# Designing a minibinder against uracil-DNA glycosylase

The target was uracil-DNA glycosylase from Mesomycoplasma, possibly a single domain of it.

Target sequence: MEYKNYQIYPEKQDLFRAIELTSLENLKIVIVGQDPYHQKGQADGLAFSSRAKILPPSLKNIFSEIKKSYPNFSKTDGNLQNWAKQGVLLLNTVLSVRESSPNSHEKIGWQTFSLNLINFILSNKKDIVFLILGQKAKTCLKNVDFSAQKVFFIHILRP

Starting binder: MDFSDNPYVIGALIVIALIDVYISRKKIKGKKRKKAYKILDKQRKILRKDGNITEEEAKEMLKELEELLKELQ

Predicted structure:
């Protein structure tokens, strides 16, 4: 029993929060990450989003770069739920992680779930913008036909 | 204007940021680098001057950024 023996992130009530906040009707952009933040207080069910008071470095860097392009950018907290409500699906290919063990749930079936969800989106929508961040996310989606969409494959989150 | 009310502007700003980081991490130099920053600076100028761009203008911006990234990779 993984939940009985280990601390798992995000909390169970947040596990499907990305698809709960972003409806297919309103969907405009999909941002695809790999797996959740693996430290206490960080993961909130949305890719890259964090409830932590100290922003994860990648999100802090992204906000810094956004502010260079848009000086009126005033967001200081890492909670991206308003982006999700506006049509930005913040989806990891792996939806859970064991505390302090990055990629620990990579092989338990989440990638199949996320692939099925993306194929469902592609069957019902076109002209969606996909931002696929990281090599593991790119590999997971390698056989998906994005021809009716805009797609950006960017590998920036590797040590 | 509320930044969070236009997801295509959110997307464009994220892509500009990610391409900028990509150029630095891949150490892209010379004419490729110069062309890339010319395009990025053009998009930044549009966003700074008028934060109220249309959905179609933001989609065209994303199209140009997509073409740039493909050229860099």
């Amino acid at each position: 029993m993984e939940y009985k023996n280990y601390q798992i992130y995000p909390e169970k009530q947040d596990l499907f929060r990305a698809i709960e906040l972003t409806s297919l009707e309103n969907l405009k952009i999909v941002i695809v990450g790999q797996d959740p933040y693996h430290q206490k207080g960080q993961a909130d069910g949305l890719a890259f989003s964090s409830r932590a008071k100290i922003l994860p470095p990648s999100l802090k860097n992204i906000f810094s770069e956004i502010k260079k392009s848009y000086p009126n950018f005033s967001k200081t907290d890492g909670n991206l739920q308003n982006w999700a409500k506006q049509g930005v699906l913040l989806l990891n290919t792996v939806l859970s992680v064991r505390e302090s063990s990055p990629n620990s749930h990579e092989k338990i079936g989440w990638q199949t779930f996320s692939l099925n969800l993306i194929n469902f989106i592609l069957s019902n929508k076109k002209d969606i913008v996909f931002l696929i961040l990281g090599q593991k996310a790119k590999t997971c989606l390698k056989n998906v036909d994005f021809s009716a969409q805009k797609v950006f494959f960017i590998h920036i989150l590797r040590p | 204007m509320d930044f969070s009310d236009n997801p295509y502007v959110i997307g464009a700003l994220i892509v500009i940021a990610l391409i900028d980081v990509y150029i630095s991490r891949k150490k892209i130099k010379g004419k490729k680098r110069k062309k890339a920053y010319k395009i990025l600076d053009k998009q930044r100028k549009i966003l700074r001057k008028d934060g109220n761009i249309t959905e179609e203008e933001a989609k065209e911006m994303l199209k140009e950024l997509e073409e740039l990234l493909k050229e860099l990779q």

All structures and binding changes described here were computed, not measured in the lab.

## The start of helix 1 and the end of helix 2

Trial 1 was P7→R + D20→E + R48→K. The binder's P7 lay against target K28 and Q86, D20 sat near the like-charged target E65, and R48 hydrogen-bonded to target K68's backbone. Together, the mutations reduced predicted binding and were dropped. R7 reached target D127's backbone, but E20 still faced E65, K48 lost the hydrogen bond, and binder I10 left target W83. No single mutation could be blamed.

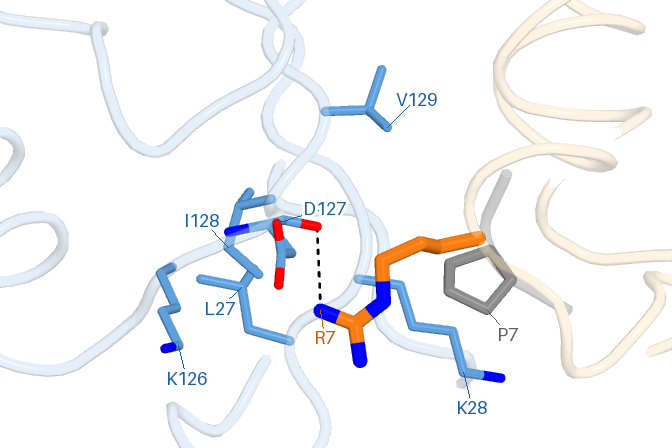
P7→R near target K28 and D127, with the old binder laid onto the new pose (old side chain gray, new one orange, target residues blue). Dashes in these pictures mark polar contacts in a single prediction; the text counts only contacts that most of the models share.

Trial 2 paired R48→K + K63→S. Binder R48 also rested on target S69 and P71, while K63 only grazed target K150. Carrying both, the binder was predicted to be about as strong as before, and neither was kept. K48 preserved arginine's contacts, suggesting that either long, basic side chain could serve. S63 hydrogen-bonded to K150 without evident benefit.

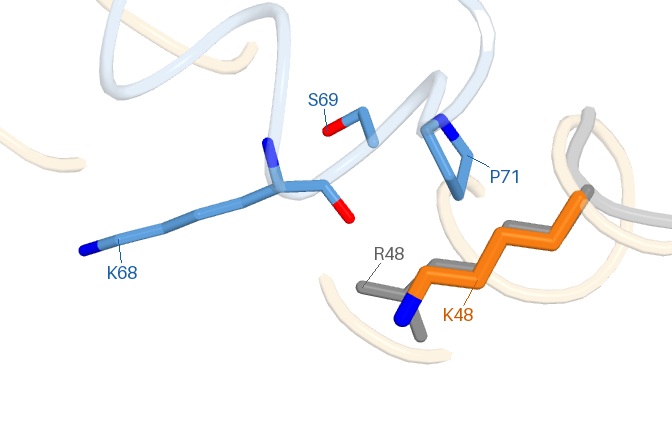
R48→K beside target K68, S69 and P71.

Trial 3 made Y8→D, replacing a ring that lay against target K28, I29 and V129. Swapped into the best design so far, it greatly impaired predicted binding and was discarded. D8 merely brushed K28. A short carboxylate probably could not cover this largely nonpolar patch, and a nearby lysine was not enough to compensate.

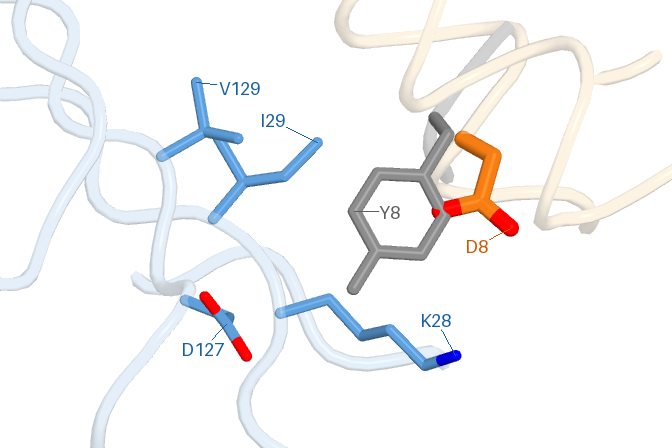
Y8→D among target K28, I29, D127 and V129.

## Polar positions across the helices

Trial 4 combined S4→N + R44→K + E55→L. Binder S4 skimmed target Q86, R44 hydrogen-bonded to target S69, and E55 formed a salt bridge with target K28. The set left predicted binding essentially as it was and was not retained. N4 made a backbone hydrogen bond to target W83, K44 leaned on target S69 and Y70, and L55 found no lasting partner. The salt bridge was apparently dispensable, or its loss was offset.

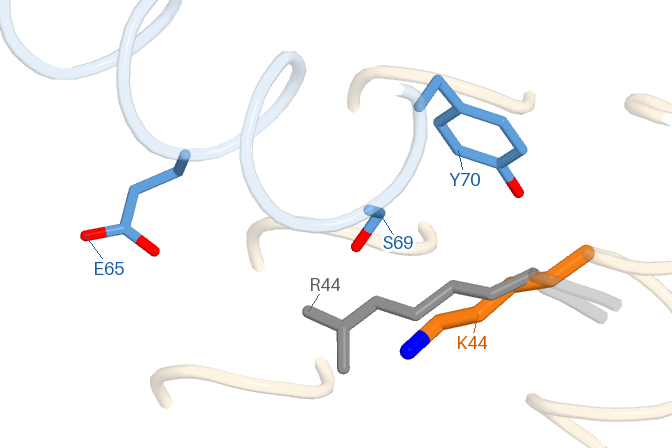
R44→K near target E65, S69 and Y70.

Trial 5 was P7→D + D20→R + K63→Q, at binder positions facing target K28 and Q86, E65, and K150, respectively. This binder was predicted to be far weaker than the best design so far and was set aside. Yet D7 formed a salt bridge with K28, R20 formed another with E65, and Q63 hydrogen-bonded to K150. R20 also approached the positive target K68, and binder F3 lost target F73. These costs, or losing proline's rigidity, may have outweighed the new pairs.

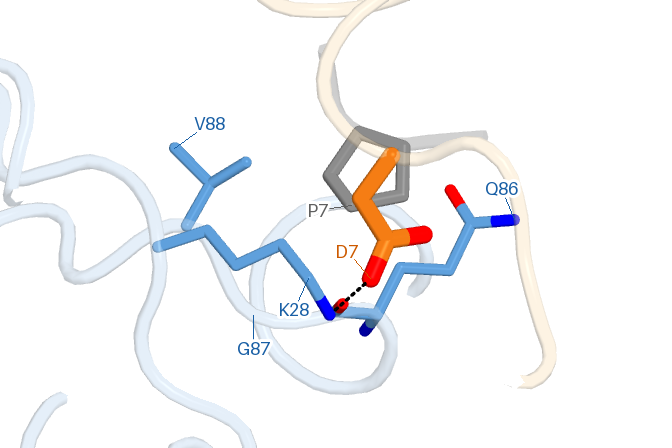
D7, from P7→D, beside target K28, Q86 and V88.

Trial 6 tested R48→K alone, at the arginine touching target K68, S69 and P71. The swap did not appreciably alter predicted binding, so arginine stayed. Lysine again kept the backbone hydrogen bond and the packing, which likely made the two interchangeable in this pose.

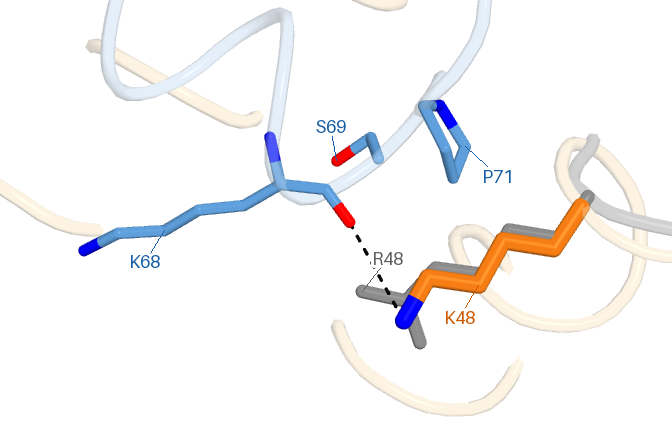
R48→K with target K68, S69 and P71.

## The faces of helices 1 and 2

Trial 7 made I10→V + V15→S. Binder I10 rested on target W83, and V15 on target L131 and F152. Predicted binding stayed about level, and the pair was not adopted. V10 still reached W83, while S15 kept only F152. Both positions seemed to tolerate a little less nonpolar bulk.

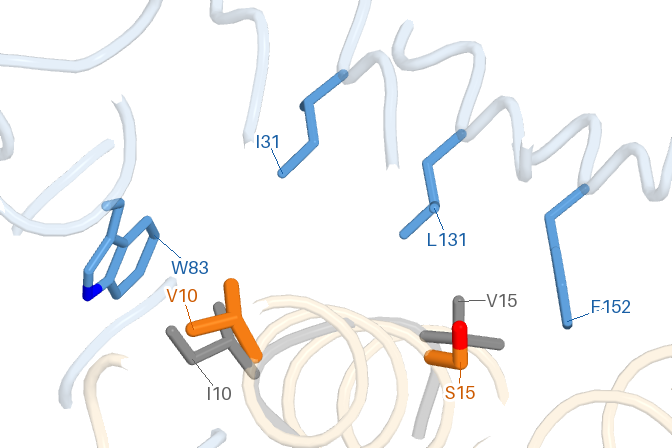
I10→V + V15→S with target I31, W83, L131 and F152.

Trial 8 joined D20→E + L47→Y. Binder D20 was close to target E65, and L47 had only slight contact with target Y70. With both, the binder was expected to be weaker, and they were dropped. Y47 lay against Y70 and hydrogen-bonded to it, but E20 remained near E65 and binder L13 lost target I66. D20→E had also appeared in trial 1, making the longer acid a suspect, though it was never tested alone.

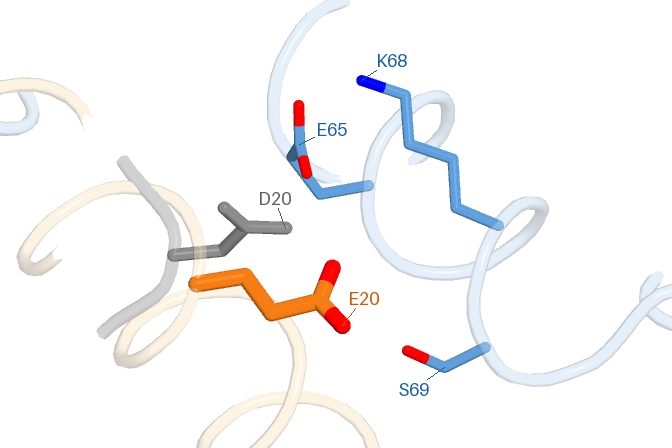
D20→E near target E65, K68 and S69.

Trial 9 made R44→N, replacing a hydrogen-bond partner of target S69. In the best design so far, this had little effect on predicted binding and was not kept. N44 still touched S69 but without the hydrogen bond, which, as in trial 4, appeared inessential.

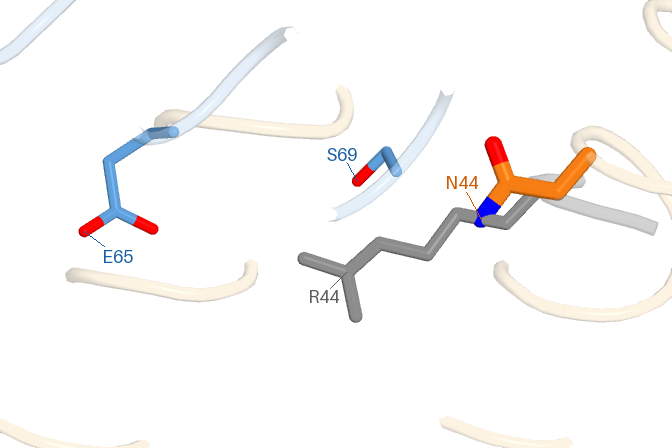
R44→N beside target E65 and S69.

Trial 10 was L13→I + R44→L + R48→A. Binder L13 nestled against target I66 and Y70, while the arginines hydrogen-bonded to target S69 and K68. The combination lowered predicted binding and was discarded. I13 kept its partners and L44 touched S69 and Y70, but A48 made only glancing contacts, and binder L18 lost target I62 and L133. Since R44's hydrogen bond had been expendable, the shortened position 48 or disturbed helix 1 packing seemed likelier causes.

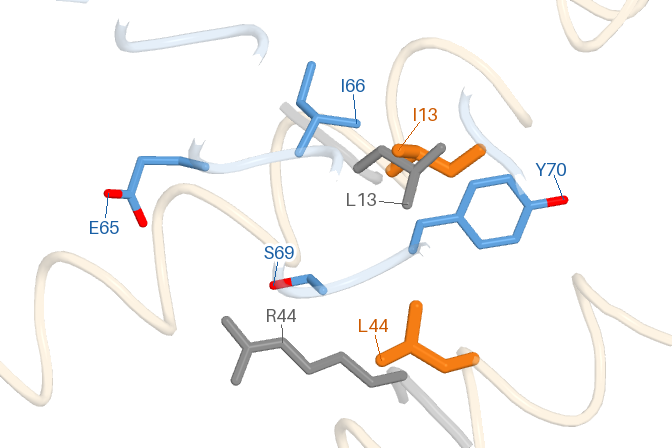
L13→I + R44→L with target E65, I66, S69 and Y70.

Trial 11 tested L47→I, where the binder's leucine grazed target Y70. The resulting binder was predicted to be much the same in strength, so leucine stayed. I47 sat more fully against Y70, but exchanging similar nonpolar side chains apparently added little.

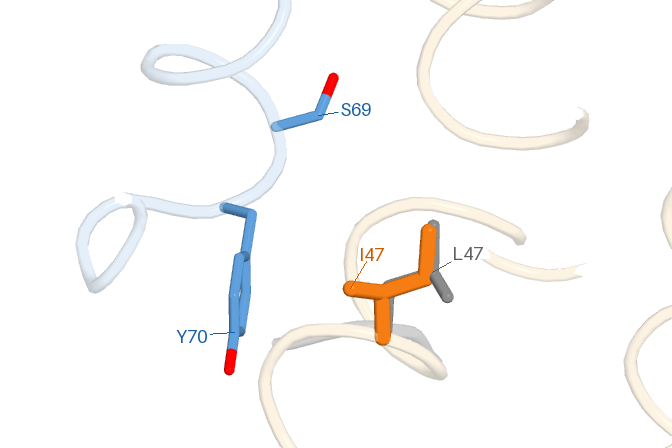
L47→I beside target S69 and Y70.

## The N-terminal loop and the nonpolar surface

Trial 12 combined S4→E + V21→A + Y22→F. Binder S4 skimmed target Q86, V21 leaned on target E65, and Y22 had no consistent partner. Swapped in, these mutations boosted predicted binding, giving a new best design so far. E4 lay against target W83 and hydrogen-bonded to it, while A21 and F22 only brushed target N61 and L157. The pose shifted, bringing binder I14 and A17 onto target I62. A new anchor at W83 and less bulk at 21 may have reseated helix 1, but their contributions could not be separated.

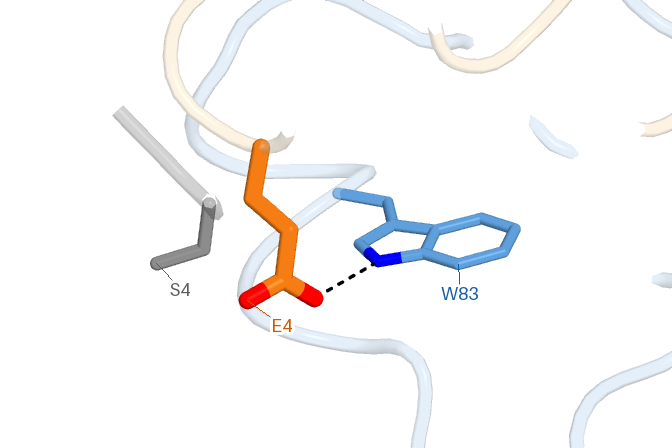
S4→E beside target W83.

Trial 13 made F3→I + Y8→L + L13→Y. Binder F3 now touched target I66, Y70 and F73, Y8 covered target K28 and V129, and L13 met target I66 and Y70. The three sharply reduced predicted binding and were dropped. I3 and Y13 both lost I66, and L8 lost V129. Shape probably mattered here beyond simple hydrophobicity, and the loss at position 8 echoed trial 3.

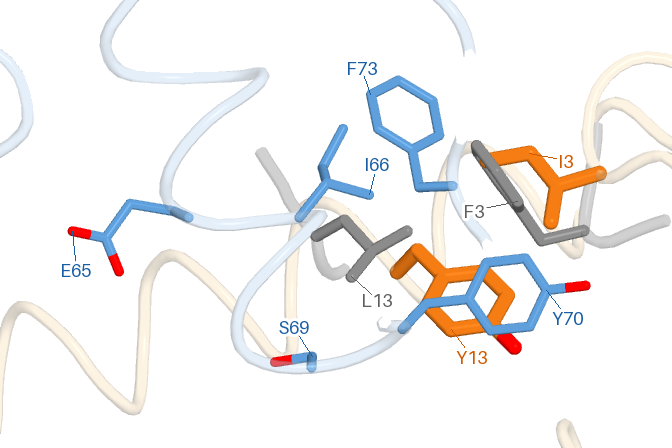
F3→I + L13→Y around target I66, Y70 and F73.

Trial 14 paired L47→V + L62→Y. Binder L47 rested on target Y70 and made a backbone hydrogen bond to it, while binder L62 touched target L131. Carrying these, the binder was predicted to be weaker, and both leucines stayed. V47 kept the hydrogen bond but lost the packing, and Y62 lay against target V129 and F152 instead of L131. Valine may have been too short, or tyrosine too bulky.

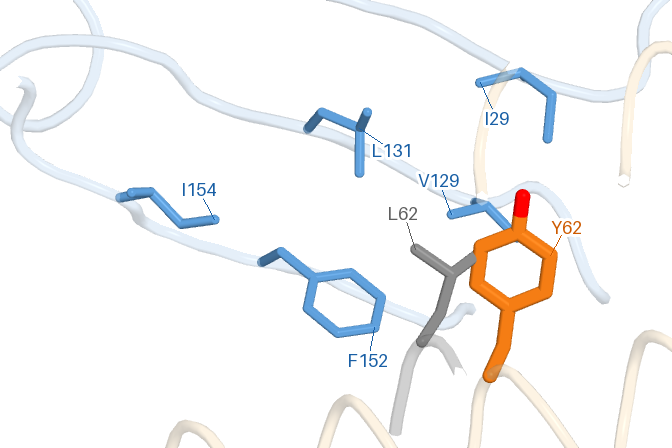
L62→Y among target V129, L131, F152 and I154.

Trial 15 was V15→R + L47→E. Binder V15 lightly touched target L131, and L47 lay against target Y70. The change severely impaired predicted binding and was discarded. The complex could not be modelled reliably, so new contacts could not explain the result. Placing charges against nonpolar surfaces was a plausible cause.

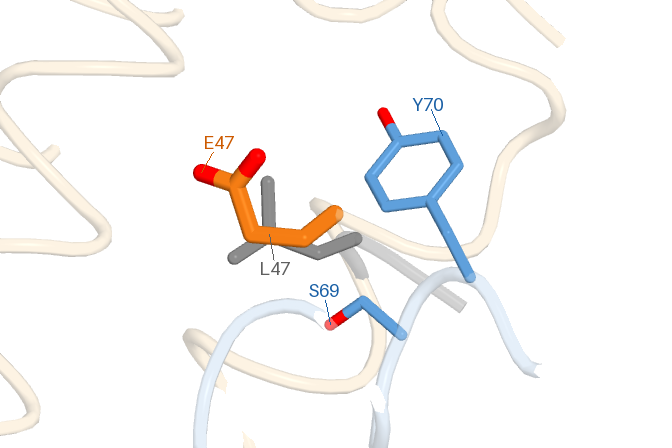
L47→E near target S69 and Y70.

## From helix 2 into helix 3

Trial 16 returned to R48→K, with the arginine hydrogen-bonded to target K68's backbone in the shifted pose. This time the mutation improved predicted binding and was carried forward. K48 gave up that bond and settled against target S69, while binder R44 gained a backbone hydrogen bond to S69. Helix 2 may have seated better. The same mutation had been neutral in trial 6, so its value depended on the surrounding design.

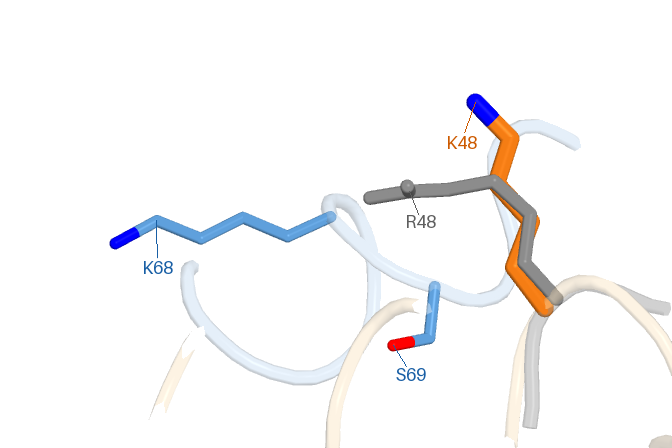
R48→K next to target K68 and S69.

Trial 17 combined G51→P + E55→Y. Binder G51, in a loop, grazed target Y70, and E55 no longer had a stable partner. With both, the binder was predicted to be stronger and became the best design so far. Y55 lay against target K28, while P51 made no lasting contact. The ring may have covered lysine's hydrocarbon stem, and proline may have stiffened the loop, but neither was tested alone.

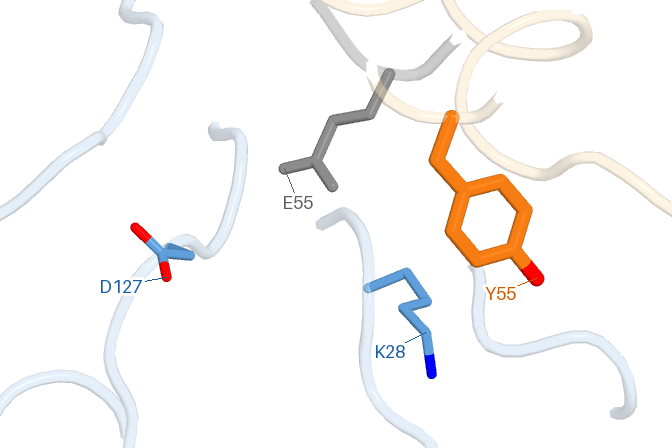
E55→Y near target K28 and D127.

Trial 18 made R44→M + Y55→F. Binder R44 now formed a salt bridge with target E65 and contacted target K68 and S69, while Y55 rested on target K28. Swapped in, the pair weakened predicted binding and was not kept. M44 only skimmed S69, and F55 moved to a target patch including V129, V151 and F152. R44 had been replaceable earlier, but its newer salt bridge may have mattered, as may the departure of the ring from K28.

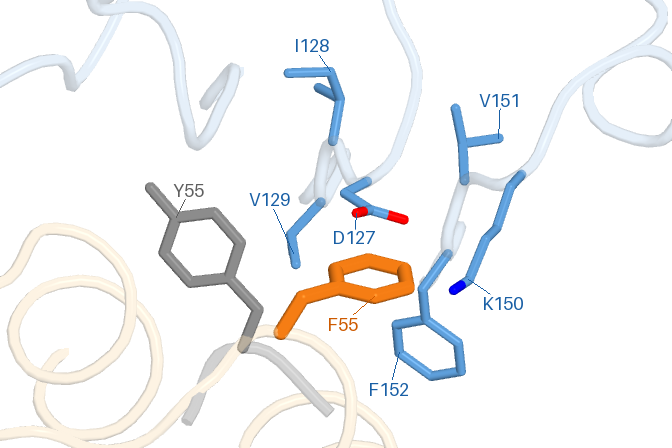
Y55→F near target D127, V129, V151 and F152, with the old binder laid onto the new pose.

## The whole interface

The best design overall came from trial 17 and carried S4→E + V21→A + Y22→F + R48→K + G51→P + E55→Y. It was predicted to bind far better than the starting binder, with a confidently modelled interface.

Final binder: MDFEDNPYVIGALIVIALIDAFISRKKIKGKKRKKAYKILDKQRKILKKDPNITYEEAKEMLKELEELLKELQ

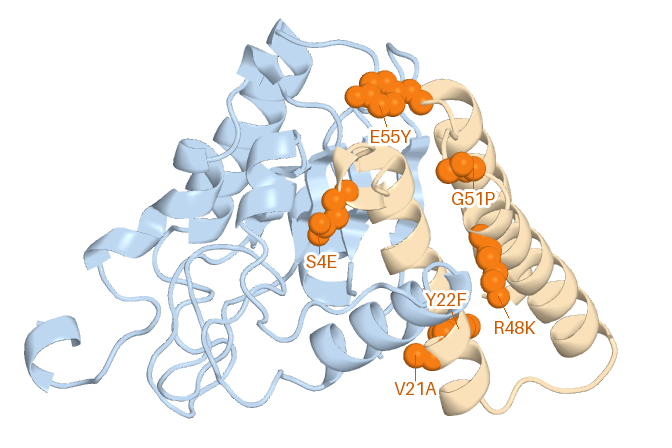
The final complex, with the target pale blue, the binder pale orange and side chains that differ from the start as orange spheres.

The predictions favored a broad nonpolar face on the binder's helix 1. The clearest requirement was at position 8, where tyrosine covered target K28 and V129. Binder F3 and L13 fitted against target I66 and Y70, I10 and I14 against target W83, and V15 and L18 against the strands bearing target L131, L133 and I156. Helix 3 extended this surface, with binder L62 on target I154 and L69 on target H155 and I156.

Around that face, the favored design had glutamate at 4 beside target W83, alanine at 21, phenylalanine at 22, proline at 51 and tyrosine at 55 against target K28, all introduced in groups. Near target E65 to Y70, it had arginine at 44, a nonpolar leucine at 47 and lysine at 48, whose advantage appeared only in the later design.

The predictions disfavored aspartate at 8 and, less certainly because the mutations came in combinations, charges at 7, 15 or 47, replacing D20, and reshaping positions 3, 13 or 62. Extra salt bridges and hydrogen bonds did not reliably improve predicted binding, so the safer choice was to preserve the nonpolar fit and retest peripheral mutations whenever the pose moved.